Scientist: The target is molybdenum cofactor biosynthesis protein MoaE from Candidatus Methanollivieraceae.

Target sequence: MTKITEEDFSIDEIVKKAKRRDIGAFVIYSGVVRDDRTKELDIGPADETAVEKLNEIREEAVKKFDIKSLDVVHRVGNLSVGENILLVVCGAAHRRDAFDACKFVIDEIKKKTPIHMEEIQEDAK

Starting minibinder: GKNPWRGVVSIIVVVVLDDPEADTDPNAIDVEVSVMDADDLDTPIGYSRARVPKDSDVPVEIVLEADNLRFTVTVNRNGDVKLKTTPLQ

Predicted structure:
């Protein structure tokens, strides 16, 4: 599934829904707002094509890799330290397939920038 | 240019539930958890293993701490997986 949301999301609920008997490994990417010089991230707004672009990346991964499930959730809004930004959950029979698919999705999201982000740092002094 | 991903902690967690190349106890699930920095995949930052008995209704909890985050993986006797990430102070 592909989802863009302003609401916080539950990682464990998404992983639970993806569970199948034929899954031997999960690979989970978790991106959260850094607790460093970062005050917040301003993410989006998502334009009318954002969910389609994100889903095209997911569908390409499902086509290219031998996986059983692939879920992508991208949050938008003004996010504070420690809040969830992006979750990618891939389940496969074997860890290498799930890993390669998950990495492909993350790399494509960074390359294609379906949703723009801006880091707002503390201490500009 | 400016890279907004600098403001993002990016972690990959690998949870293996059924490795056909491992010795498998039919009365337990052998769980392997690896944590990696998604921006530096050659440097693993955490690893743990646990055994989940199938005759127990108490889930097994695997805790890893890395990169100012706590990763809590919970696996029950049915192979249901939960993952929580919390920042460390």
């Amino acid at each position: 599934m592909t989802k863009i949301t302003e609401e916080d999301f539950s990682i464990d609920e998404i992983v639970k829904k993806a569970k199948r008997r034929d899954i031997g490994a999960f690979v989970i990417y978790s991106g959260v707002v850094r607790d460093d010089r970062t005050k917040e991230l301003d993410i989006g707004p998502a334009d009318e094509t954002a969910v389609e672009k994100l889903n095209e990346i997911r569908e390409e991964a499902v086509k290219k890799f031998d996986i059983k499930s692939l879920d992508v959730v991208h949050r938008v809004g003004n996010l504070s330290v420690g809040e969830n930004i992006l979750l990618v959950v891939c389940g496969a029979a074997h860890r290498r397939d799930a890993f390669d698919a998950c990495k492909f999705v993350i790399d494509e999201i960074k390359k294609k920038t379906p949703i723009h982000m801006e880091e707002i740092q503390e201490d500009a002094k | 240019g400016k890279n907004p991903w600098r403001g993002v902690v990016s972690i990959i967690v690998v949870v293996v539930l059924d490795d056909p190349e491992a010795d498998t106890d039919p009365n337990a699930i052998d769980v392997e958890v690896s944590v990696m920095d998604a921006d530096d995949l050659d440097t693993p930052i955490g690893y743990s293993r646990a055994r989940v008995p199938k005759d127990s209704d108490v889930p097994v909890e695997i805790v890893l701490e890395a990169d100012n985050l706590r990763f809590t993986v919970t696996v029950n006797r049915n192979g249901d997986v939960k993952l929580k990430t919390t920042p460390l102070q």

Colleague: All structures and binding outcomes here are predictions from modelled interfaces, not measurements.

Scientist: What does E32→R do in the binder's second strand?

Colleague: It scores level with the starting design, which remains the template. Glutamate forms a salt bridge with target R95, whereas arginine finds no steady partner. Binder D19 also loses its bridge to R95, yet neither loss registers in the outcome.

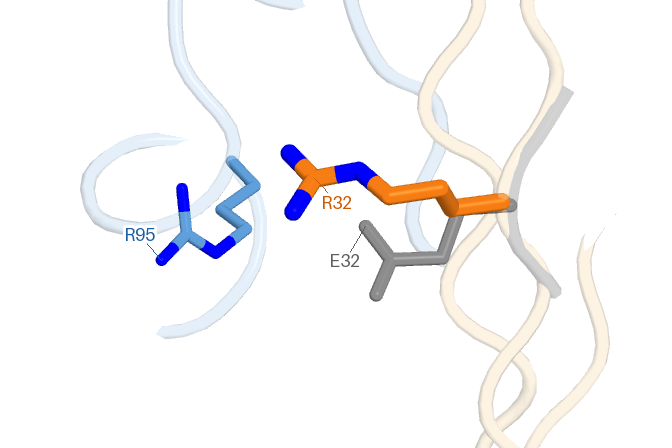
Binder E32→R beside target R95, with the old side chain gray, the new one orange and target residues blue. Dashes in these pictures mark polar contacts in a single prediction; only those that persist from model to model count as bonds in the text.

Scientist: How about K82→L in the binder's sixth strand?

Colleague: The candidate ties with the template and is not kept. Lysine only grazes target D12, and so does leucine, so the positive charge probably contributes little here.

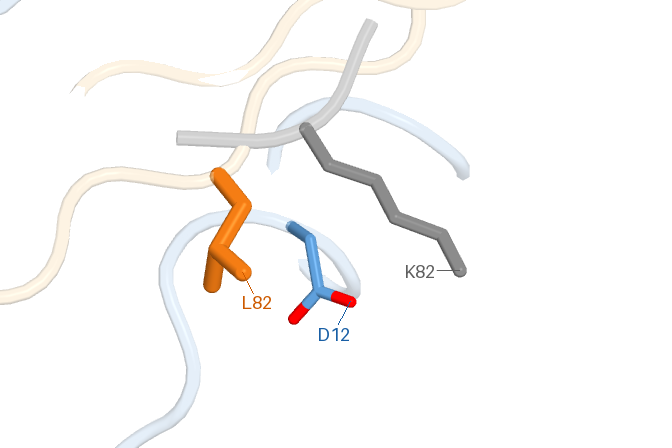
Binder K82→L near target D12.

Scientist: And the binder substitutions A38→V, in a loop, and V81→F, in the sixth strand?

Colleague: Together they make no appreciable difference, so the template stays. Binder residue 38 shifts its packing from target Y29 to K103. At 81, valine skims target V15 and K16, while the larger phenylalanine rests against V15, F26 and I28. Binder D39 loses its salt bridge to target K110, so gains and losses may cancel.

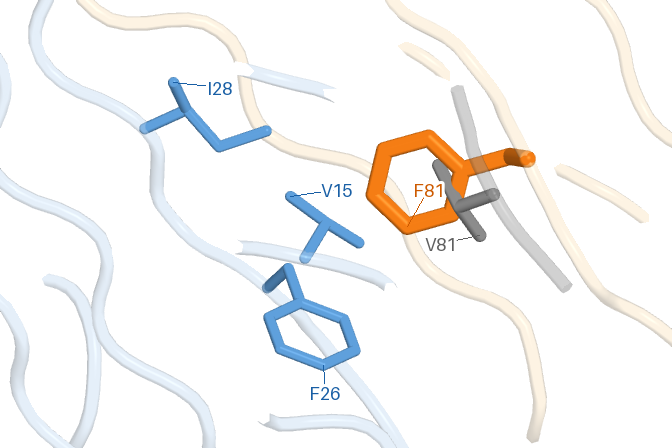
Binder V81→F with target V15, F26 and I28.

Scientist: What happens with V9→A in the binder's first strand?

Colleague: It outperforms the template in silico and takes its place. Like valine, alanine makes a backbone hydrogen bond with target V32 and lies against R34. The differences are elsewhere: binder D67 gains packing and a salt bridge with target R34, and binder N68 meets target D35. Binder S10 loses a hydrogen bond to target Y29, and binder L83 leaves target I28. The smaller side chain may let the D67 loop approach R34.

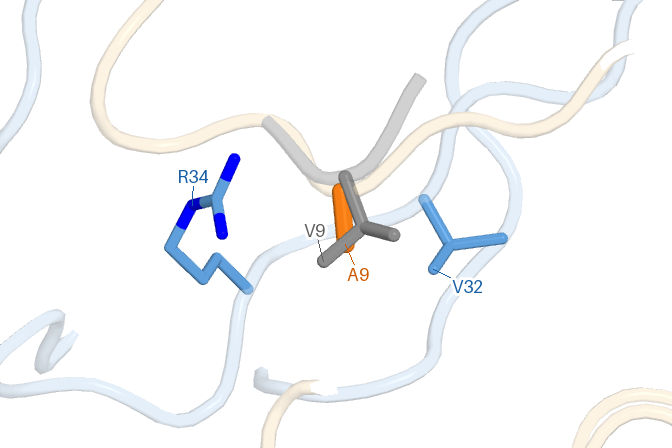
Binder V9→A with target V32 and R34.

Scientist: With A9 in place, how does the binder take E32→R?

Colleague: This time it scores below the template and is dropped. The salt bridge to target R95 gives way to two positive charges close together. Repulsion is a plausible cause, since the earlier arginine made no steady contact and carried no evident cost.

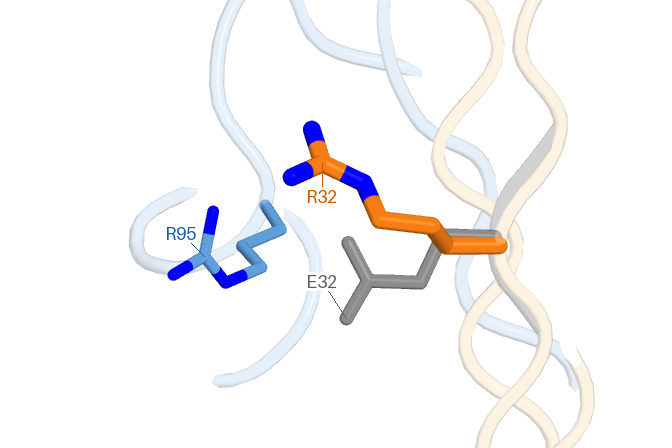
Binder E32→R next to target R95.

Scientist: What about V16→D in the binder's first strand, with M36→Y in its second?

Colleague: This candidate scores above the template, and both substitutions carry forward. Aspartate keeps valine's packing against target R95 and adds a salt bridge, while tyrosine gives up methionine's contact with target F99. Binder S10 regains its hydrogen bond to target Y29, and binder I11 and L17 settle against target S30 and F26. A few loop contacts disappear, including binder W5 with target L86. The charge pairing is an attractive explanation, but neither substitution appears alone, so the credit belongs to the pair.

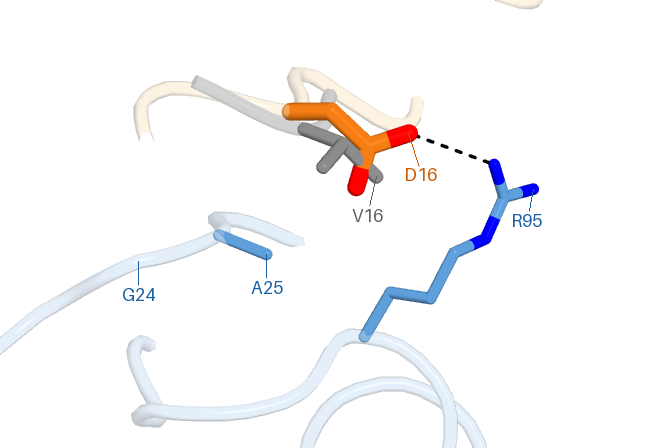
Binder V16→D with target G24, A25 and R95.

Scientist: What does K82→R do to this binder?

Colleague: It leaves the prediction essentially unchanged and is not adopted. In this template lysine lies against target D12, which arginine only brushes despite having the same charge. Binder R6 gains a hydrogen bond to target T38, and binder D16 stops packing against target R95.

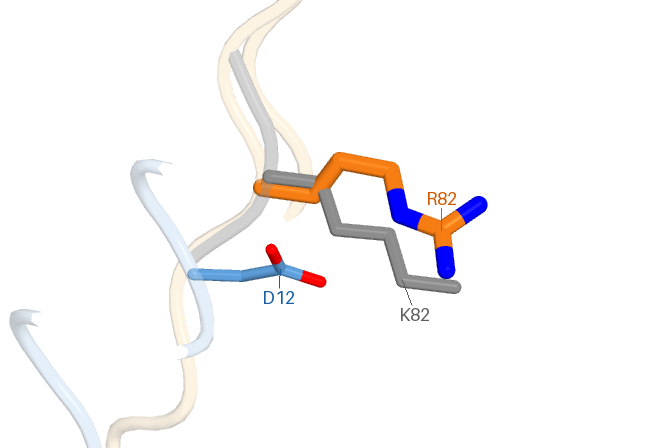
Binder K82→R near target D12.

Scientist: And S10→G, in the binder's first strand?

Colleague: The result is a tie, so serine stays. It packs against target Y29 and hydrogen-bonds to it, whereas glycine, with no side chain, makes only glancing contact with Y29, S30 and G31. A new salt bridge from binder D30 to target R95 may compensate.

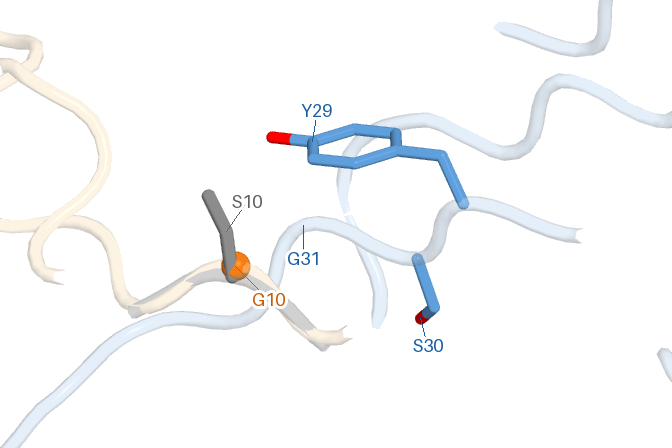
Binder S10→G with target Y29, S30 and G31.

Scientist: Suppose the binder has both S10→G and K82→R?

Colleague: The pair also scores on a par with the template, which stands. Glycine again gives up the hydrogen bond to target Y29, and arginine has no steady contact in place of lysine's with target D12. The bridge from binder D30 to target R95 reappears, and binder D37 gains packing against target R34. Neither original side chain seems essential.

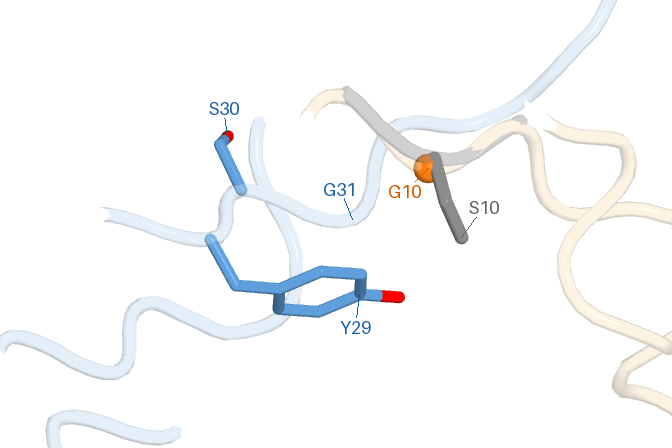
Binder S10→G beside target Y29, S30 and G31.

Scientist: How does the binder fare with I11→V in its first strand, plus K82→R?

Colleague: About as well as the template, so neither is kept. Valine preserves isoleucine's backbone hydrogen bond and packing with target S30, as one might expect of another branched residue suited to strands. Arginine now forms a salt bridge with target D12, without an overall benefit.

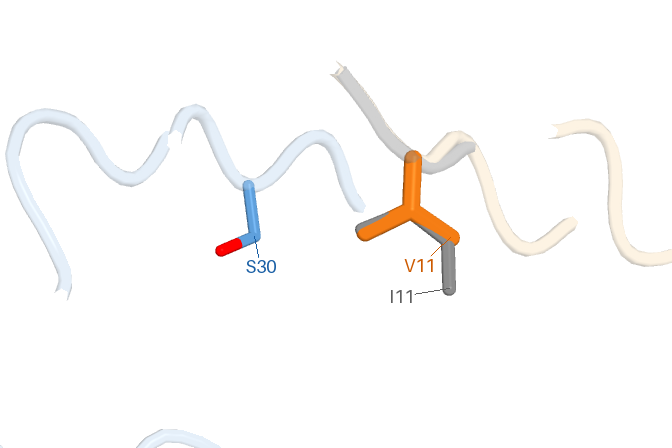
Binder I11→V with target S30.

Scientist: What of E21→V, in the loop after the binder's first strand, with D80→S in its sixth?

Colleague: That candidate underperforms in silico and is set aside. Glutamate rests on target H94, but valine has no lasting contact. Aspartate lies against target K16 and forms a salt bridge with K19, while neutral serine merely skims target D12. Binder D19 also loses hydrogen bonds to target G24 and H94. Either a loosened loop or the missing charge pair could be responsible.

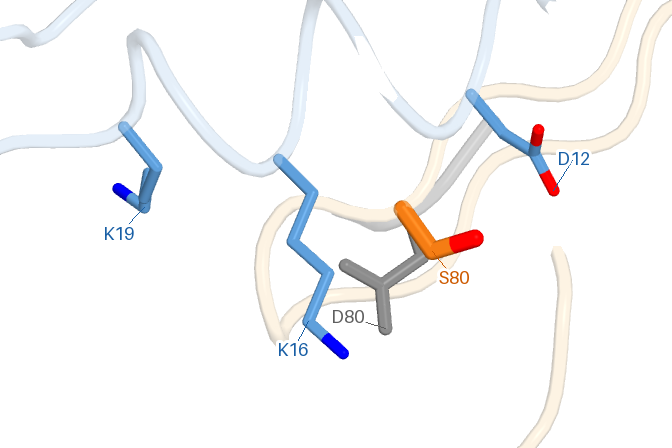
Binder D80→S with target D12, K16 and K19.

Scientist: And V13→I in the binder's first strand, alongside D19→V in the following loop?

Colleague: They score below the template, and both are discarded. Isoleucine keeps the backbone hydrogen bond to target I28 and adds packing there. Valine at 19, however, holds none of aspartate's contacts: a backbone bond to target G24, packing and a hydrogen bond with H94, and a hydrogen bond to the R95 backbone. Its side chain cannot accept hydrogen bonds, which makes it a likely suspect. Still, binder S10, I11 and L17 also lose contacts, and isoleucine may share the blame.

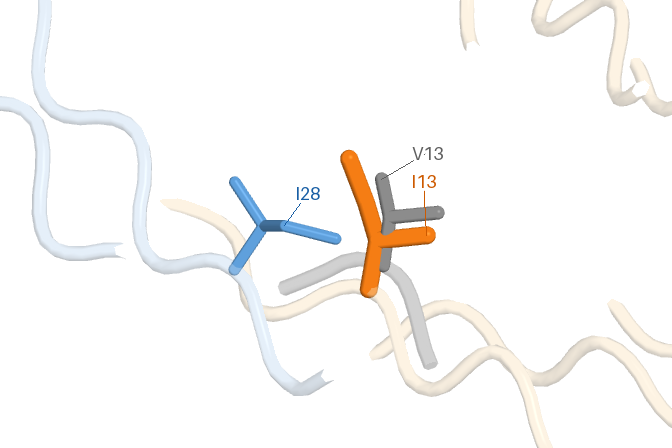
Binder V13→I with target I28.

Scientist: What does P87→I do in the binder's sixth strand?

Colleague: Predicted binding holds steady, and proline is retained. Isoleucine extends proline's contact with target V81 to include G82, but binder T85 loses its packing against target V32. The position appears to tolerate either nonpolar residue.

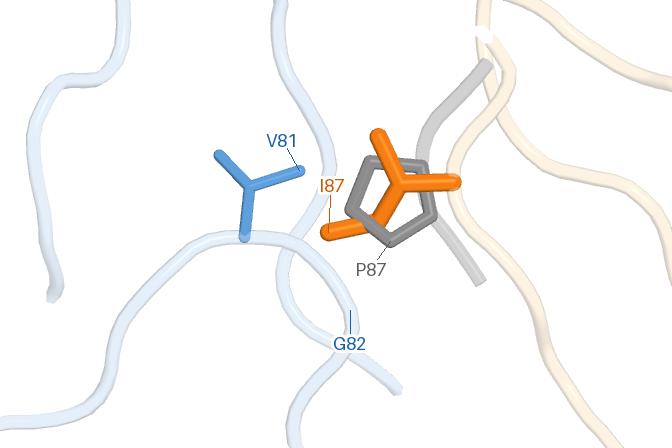
Binder P87→I with target V81 and G82.

Scientist: How about V13→Y by itself in the binder?

Colleague: It underperforms the template in silico, so valine remains. Tyrosine keeps the backbone bond to target I28 and adds side-chain packing, but binder V81 loses its own contact with I28, and binder T85 leaves target V32. The ring may crowd the binder's sixth strand away from the target. The isoleucine candidate also added bulk here and fell short, though with a second substitution.

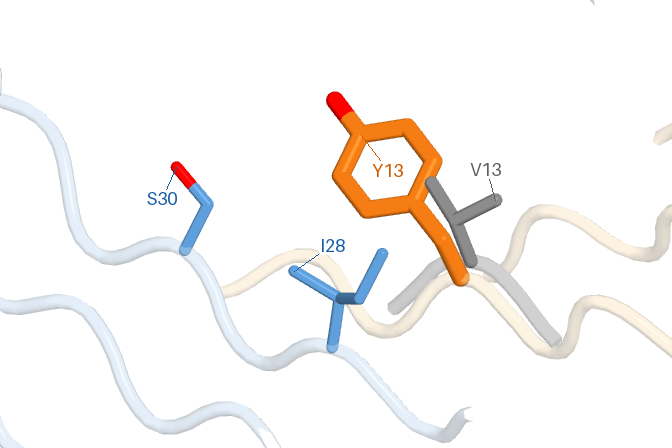
Binder V13→Y with target I28 and S30.

Scientist: What about K82→R with T85→I, both in the binder's sixth strand?

Colleague: The candidate matches the template without replacing it. Arginine turns lysine's packing against target D12 into a salt bridge, and isoleucine lies against target V32 just as threonine does. A more hydrophobic neighbor suits valine in principle, but the pair shows no net gain.

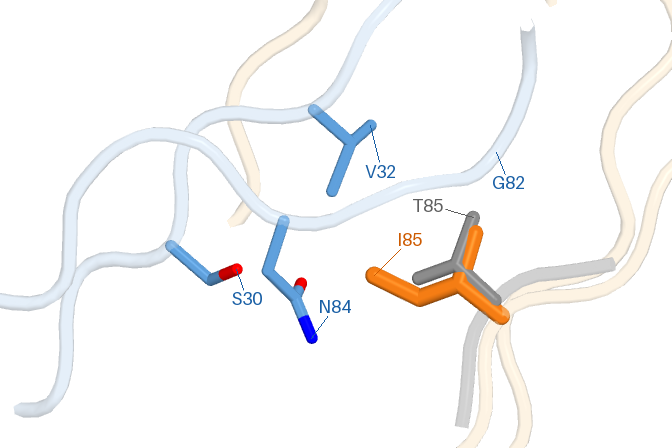
Binder T85→I with target S30, V32, G82 and N84.

Scientist: And A9→I with S10→G in the binder's first strand?

Colleague: They score about even with the template and are not carried forward. Isoleucine keeps alanine's contacts and adds packing against target V32, while glycine loses serine's hold on target Y29. Binder D67 and L69 stop packing against target R34, consistent with bulk at 9 hindering that region. The added packing and the returning bridge from binder D30 to target R95 may offset this.

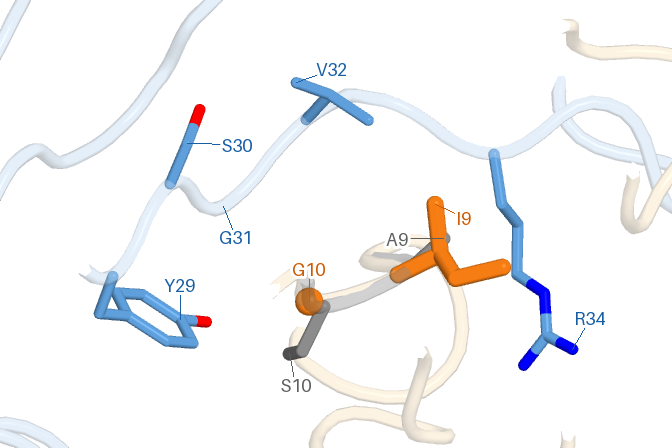
Binder A9→I and S10→G with target Y29, S30, G31, V32 and R34.

Scientist: Which design comes out best overall?

Colleague: The template carrying V9→A, V16→D and M36→Y. It scores far above the starting design, and its interface is predicted with confidence.

Final sequence: GKNPWRGVASIIVVVDLDDPEADTDPNAIDVEVSVYDADDLDTPIGYSRARVPKDSDVPVEIVLEADNLRFTVTVNRNGDVKLKTTPLQ

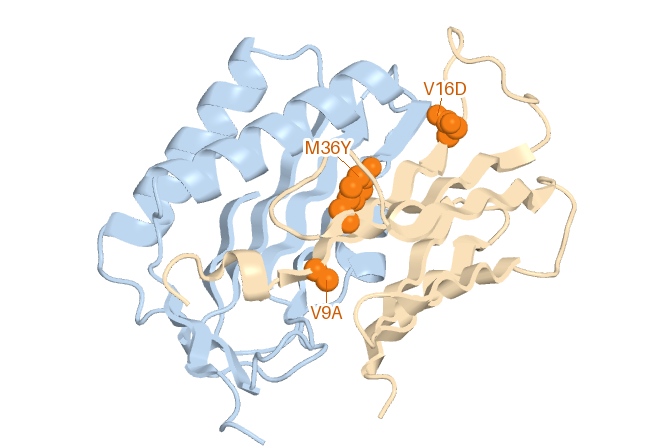
The final complex, with the target pale blue, the binder pale orange and side chains that differ from the start as orange spheres.

Scientist: So what does this target want from a binder?

Colleague: The predictions favor a strand that pairs with the target's own, with binder residues 7 to 17 making backbone hydrogen bonds from target R34 to G24. Nonpolar side chains flank that pairing: binder W5 against target I109, K110 and M117, binder I12 against target Y29 and F99, and binder V81 against target I28. Compact residues are favored at binder 9 and 13, namely alanine and valine.

Acidic residues suit the target's positive charges. Binder D16, which arrives together with Y36, joins E32 at target R95, binder D37 and D67 meet target R34, and binder D80 meets target K19. Binder D19 and E21 hold a loop against target H94.

Binder positions 10, 11, 82, 85 and 87 tolerate the alternatives tried. The predictions argue against a positive charge close to target R95, a large ring at binder 13 and, less certainly because those substitutions come in pairs, removing the acids at binder 19, 21 and 80.